Binder side chains at the surface of an Actinomycetota transcriptional regulator

The target, a DNA-binding transcriptional regulator from Actinomycetota, offers a largely helical surface where hydrocarbon and aromatic groups lie among charged side chains and loops. A binder must cover the nonpolar parts while leaving nearby polar groups a partner or access to water. The starting minibinder has 65 residues, forming two helices and a tail. All structures and binding effects here are computed, and none has been measured.

Target sequence: MQELFEAIRSLETPRETESFFRDLCTLSELEAMAHRWEVARLVEQGLPYVEIAERTGASTTTVTRVAHWLRHGEGGYRAVLDRATS

Starting binder sequence: PSEEEDLELYRAAKESFLRSLERTRRLKESGRYEEAKDVFENGMAAMIGALQVWAERNGWRPLVQ

A model of the two together, with the target as the first chain:
Amino acid sequence: MQELFEAIRSLETPRETESFFRDLCTLSELEAMAHRWEVARLVEQGLPYVEIAERTGASTTTVTRVAHWLRHGEGGYRAVLDRATS
Amino acid sequence: PSEEEDLELYRAAKESFLRSLERTRRLKESGRYEEAKDVFENGMAAMIGALQVWAERNGWRPLVQ
């Protein structure tokens, strides 16, 4: 865990960071994270959680956890959503 | 969006992800492994989301699709 933290902290640009994640993750892992990000976007739009689960393939438990993190996490989803929709 | 706004997005997302990693570590040390997994996965998803938005705005190939 600490080694990952230090690696991320050392990255200075979005392009460098993208390359790091492409090297670190399998395509399947990236797809799983992208699906979770899609859930966050749909929660922000106000869609019913069952509909979100159906559209994304996520469980309703996953949708609920993403919605909770959007409200009470470290601000990551919020930072992206606020800037992506502006 | 300006280049300045893209860099702001990147920096904010990175700082948030770093905080998520620290929270993950603390939860694991406390034996709260399911919470740690949830924090890590959501932190990762937010970071990936930021990179996807950045790639889209700058005409780069997205990480997925």

1. Y10F improves predicted binding. In the binder's first helix, Tyr10 lies along target residues Glu12 to Pro14 and hydrogen-bonds to Thr17 and the Thr13 backbone. Phe10 gives up those bonds but covers target Leu11 to Pro14, suggesting that the ring matters more than the hydroxyl. The change is kept.

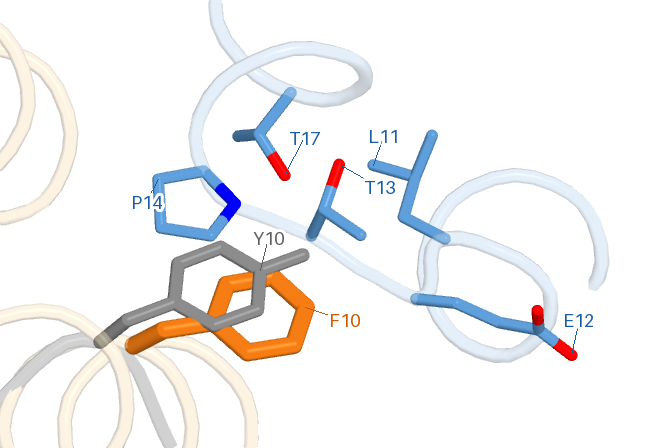
Y10F beside target Leu11 to Pro14 and Thr17, with the old side chain gray, the new one orange and the target blue. Dashes in these pictures mark polar contacts in a single prediction; some don't hold up in repeat predictions, and the text doesn't count them.

2. With E8I, E41I and A46M, predicted affinity is much lower, and the model cannot place the binder reliably. Beforehand, binder Glu8 only grazes target Arg83, Glu41 pairs with target Arg36, and Ala46 rests against target Gly76 and Tyr77. A lost salt bridge or crowding at position 46 could be responsible. The mutant is dropped.

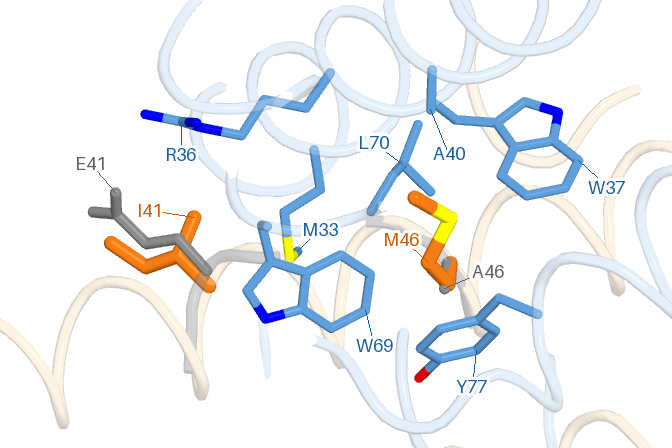
A46M and E41I near target Met33, Arg36, Trp37 and Tyr77.

3. D6S, F17V and S20E, all in the first helix, are predicted to destabilize the complex. Binder Val17 meets target Gly76 in place of Ile8 and Phe21, which the ring of Phe17 covers, and binder Glu20 brings negative charge close to target Glu74. Either could hurt, while position 6 has little contact before or after. None is retained.

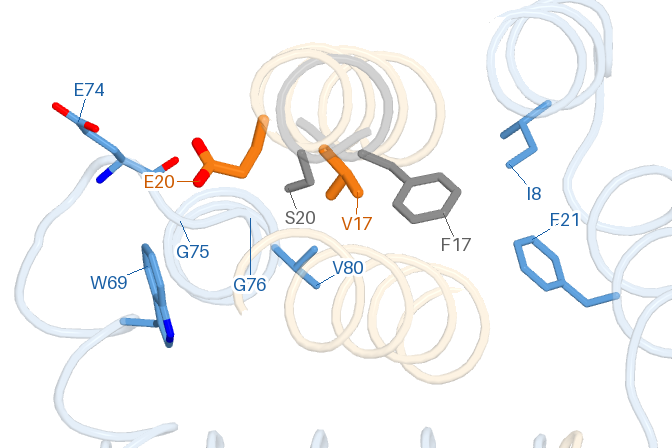
S20E and F17V with target Ile8, Phe21 and Glu74 to Gly76.

4. The predicted effect of E41D, W54I and E56R, all in the second helix, is positive. Binder Asp41 preserves the salt bridge to target Arg36 and now also nestles against that side chain. Binder Ile54 keeps the tryptophan's contact with target Pro14 but leaves Thr17, and position 56 has no lasting contact in either form. No one change can take the credit, and all three join Y10F in the best design so far.

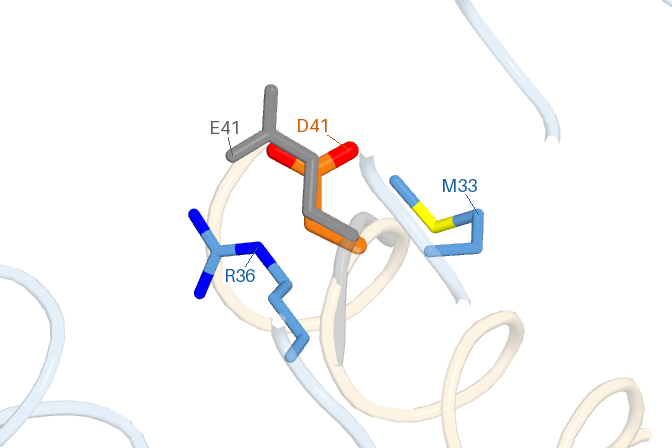
E41D next to target Met33 and Arg36.

5. L9E, F40M and I54D greatly reduce predicted binding. Binder Glu9 and Asp54 both form salt bridges with target Arg83, but position 9 loses target Val80, and Met40 scarcely reaches target Leu4, the partner of Phe40. The ion pairs may not repay the lost nonpolar contact and the cost of stripping water from the acids. The mutant is set aside.

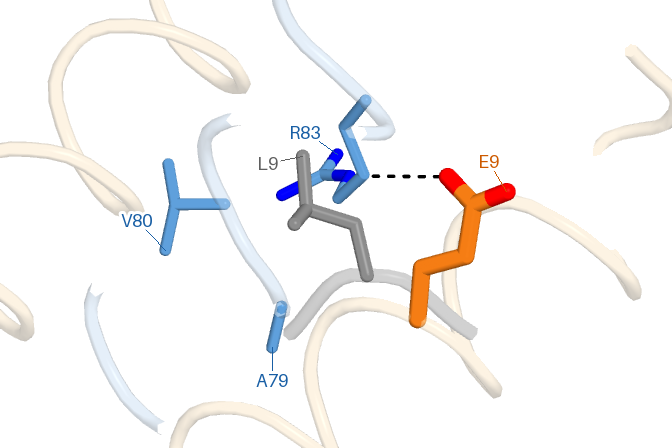
L9E beside target Ala79, Val80 and Arg83.

6. Predicted affinity is lower with L63P. In the binder's tail, Leu63 lies against target Glu18 and Arg22, whereas proline only brushes them and Leu30. Its short ring and restricted backbone probably make it a poorer fit. Leucine stays.

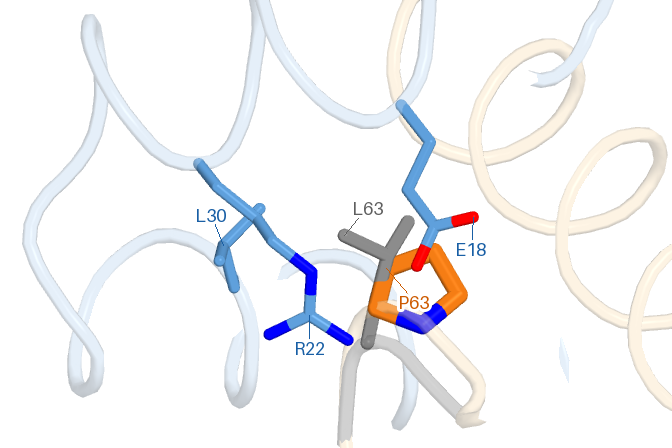
L63P with target Glu18, Arg22 and Leu30.

7. A45W is predicted to destabilize the complex strongly. The tryptophan meets the same target residues as the alanine, Met33, Arg36 and Tyr77, yet binder Phe17 loses target Phe21 and binder Ser16 loses its bond to the target Glu74 backbone. This suggests that extra bulk on the second helix pries the first out of position. Alanine remains.

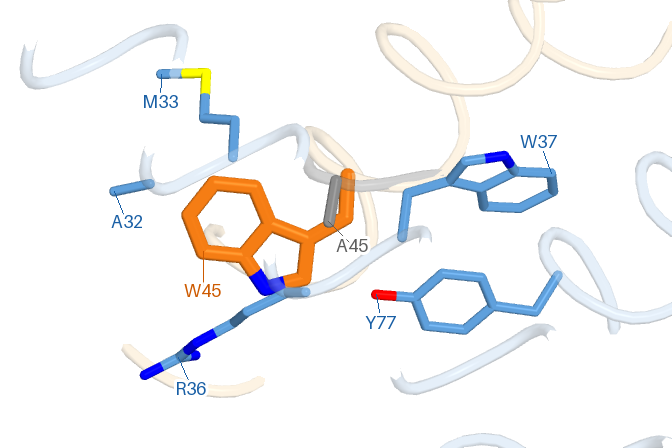
A45W among target Met33, Arg36, Trp37 and Tyr77.

8. F10Y, S16A and W60E leave predicted binding essentially unchanged. Binder Tyr10 regains its hydrogen bonds, while Ala16 cannot make the serine's bonds to the backbone of target Glu74 and Gly76. Binder Glu60 abandons target Pro14 and Arg15 and sits near the like-charged Glu18. The contacts do not explain the even result, and opposing effects may be hidden in it. The best design so far stands.

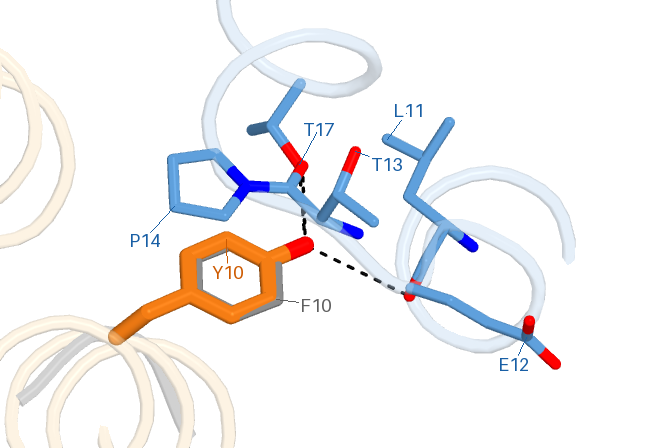
F10Y beside target Leu11 to Pro14 and Thr17.

9. For R23M, A50I and L63E, the predicted effect is strongly negative. Binder Met23 still touches target Glu74 but lacks the arginine's salt bridge to it and its contact with Trp69. Binder Glu63 lets go of target Glu18 and Arg22, while Ile50 meets target Val80 as alanine does. The losses at 23 and 63 are plausible causes, though neither is isolated. All three changes are discarded.

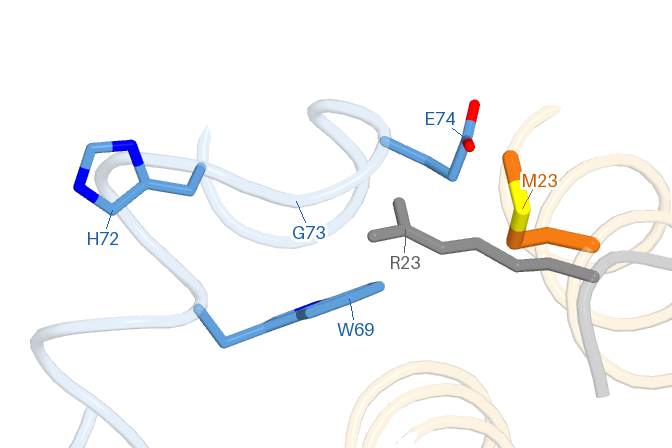
R23M near target Trp69 and His72 to Glu74.

10. Predicted affinity stays about level with L18M. From the binder's first helix, methionine covers target Phe5, Ile8 and Arg9 just as leucine does, consistent with their similar size and nonpolar character. Leucine is retained.

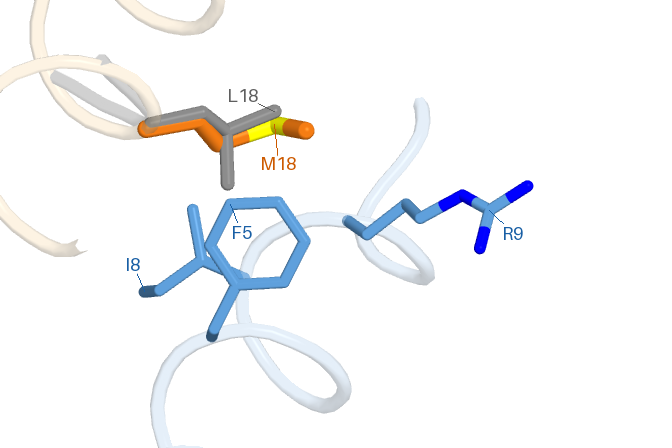
L18M against target Phe5, Ile8 and Arg9.

11. A50L reduces predicted binding. Although larger, leucine makes less contact with target Val80 than alanine does, and binder Leu51 and Ser16 lose their links to target Pro14 and Gly76. Its branched shape may shift the binder, at a cost that new polar contacts with target Arg36 do not offset. Alanine stays.

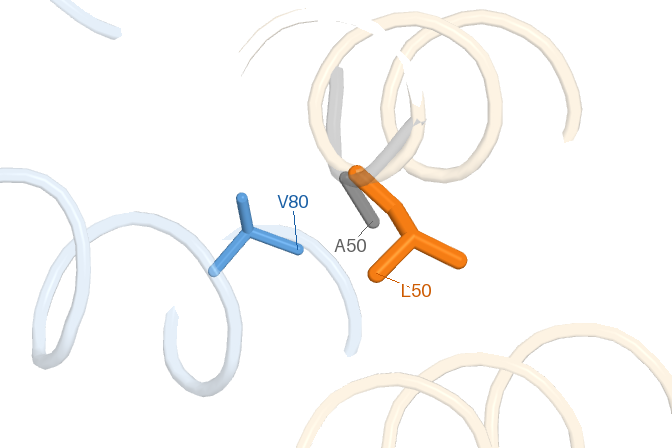
A50L beside target Val80.

12. L18E, F40L and L63F give much lower predicted affinity. Binder Glu18 keeps target Phe5 but loses Ile8 and Arg9, and Leu40 falls short of target Leu4. Binder Phe63 extends its reach to target Phe21 and Leu30, but any benefit is probably swamped by the thinner cover on the target's N-terminal helix. The mutant is not kept.

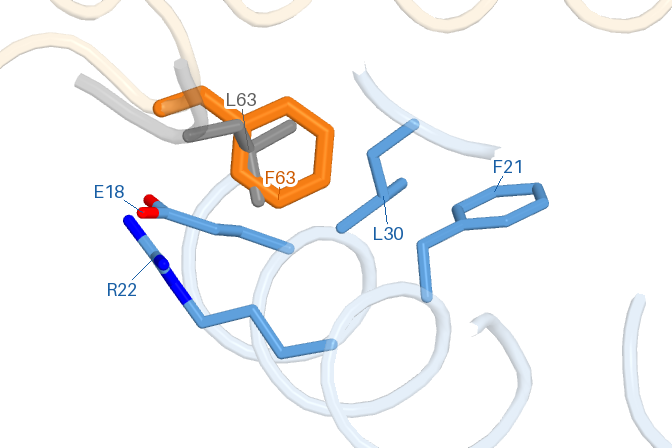
L63F with target Glu18, Phe21, Arg22 and Leu30.

13. The predicted effect of F10M, L18V and A50M is roughly neutral. Binder Met10 holds target Glu12 to Pro14 without Thr17, Val18 touches only target Arg9, and Met50 maintains contact with target Val80. In this combination a smaller nonpolar residue at 18 is tolerated, as is a longer one at 50, perhaps because methionine can bend to fit. The best design so far is unchanged.

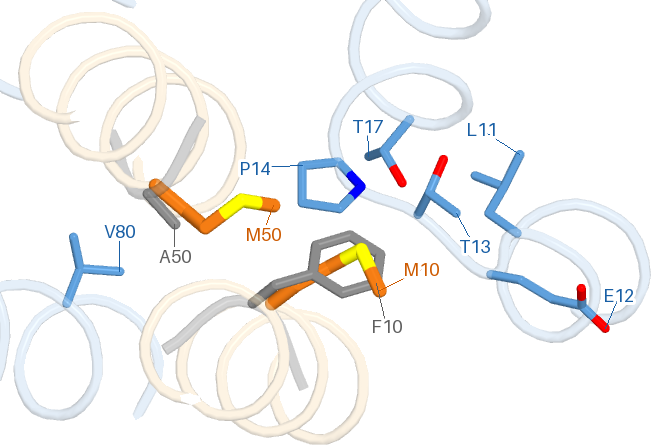
F10M and A50M with target Leu11 to Pro14, Thr17 and Val80.

14. Predicted binding is sharply reduced by L18R. The arginine retains target Phe5 but loses Ile8 and Arg9, and binder Leu21 also parts from Ile8. Since methionine and valine are tolerated here and the glutamate mutant fares poorly, charge on this nonpolar patch is the likely problem. Leucine remains.

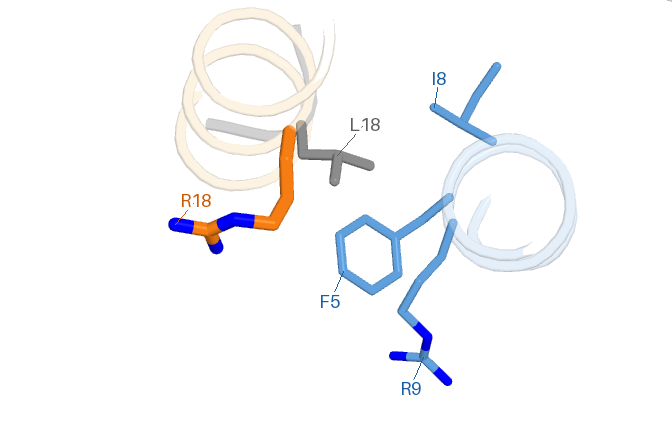
L18R near target Phe5, Ile8 and Arg9.

15. P62W lowers predicted affinity. Tryptophan gains contact with target Glu18, but the backbone hydrogen bonds from binder positions 61 and 62 to target Arg22 disappear, and binder Leu63 loses Glu18. Proline may hold the tail in the shape those interactions need, and it is kept.

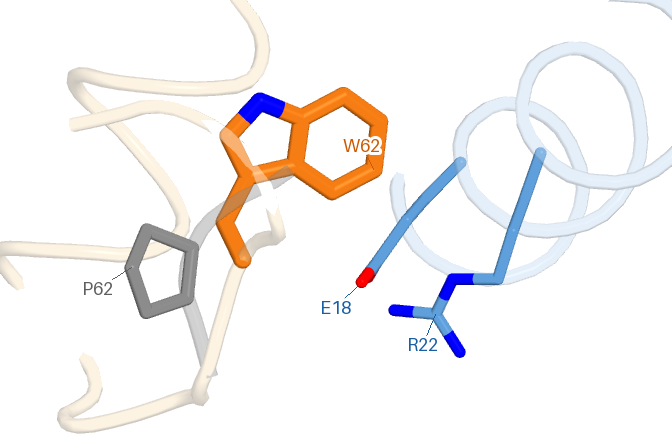
P62W beside target Glu18 and Arg22.

16. L21A, F40A and A46I are predicted to destabilize the complex greatly. Binder Leu21 spans target Met1, Leu4, Phe5 and Ile8, whereas alanine reaches only Phe5, and binder Ala40 loses target Leu4. Binder Ile46 adds target Val80 to Gly76 and Tyr77, but binder Ser16 loses its bonds to the neighboring loop. Both the vacated space and crowding may contribute. The mutant is dropped.

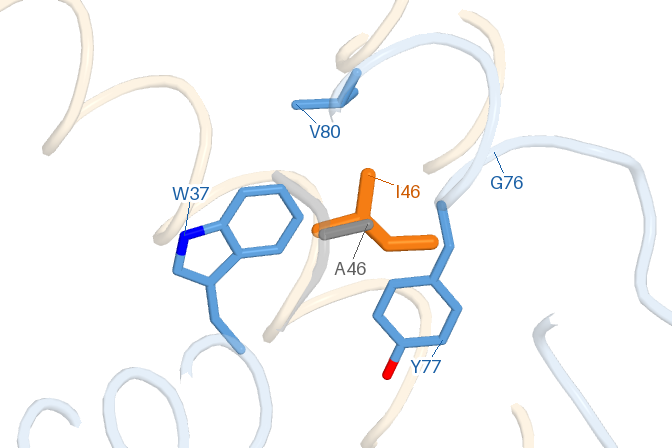
A46I among target Trp37, Gly76, Tyr77 and Val80.

The best design overall is mutant 4, carrying Y10F, E41D, W54I and E56R. Its predicted binding is greatly improved over the start, and its interface is modelled with confidence.

Final binder sequence: PSEEEDLELFRAAKESFLRSLERTRRLKESGRYEEAKDVFDNGMAAMIGALQVIARRNGWRPLVQ

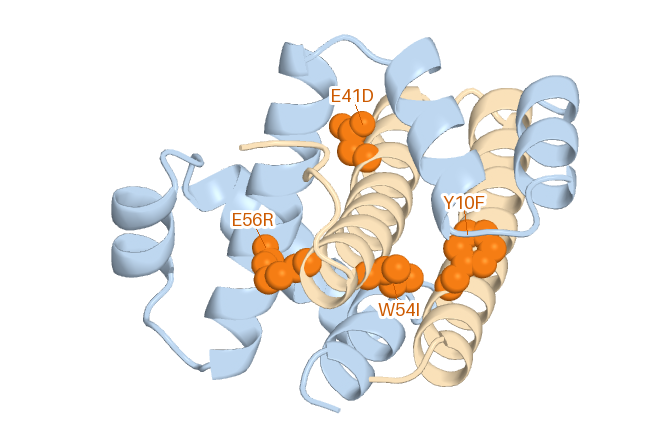
The final complex, with the target pale blue, the binder pale orange and side chains that differ from the start as orange spheres.

The predictions favor nonpolar cover of the target's N-terminal helix and Phe21, supplied by binder Phe17, Leu18, Leu21 and Phe40, with Leu9 on target Val80. Phenylalanine is preferred to tyrosine in the direct comparison at binder position 10, and the tail does well with Pro62 and Leu63 beside target Arg22. The favored design also pairs binder Asp41 with target Arg36 and binder Arg23 with target Glu74, and keeps Ala46 small. Support for the choices at 9, 17, 21, 23, 40, 41 and 46 comes only from combined changes. The clearest things the predictions disfavor are charge at binder position 18, bulk at 45, leucine at 50, tryptophan at 62 and proline at 63.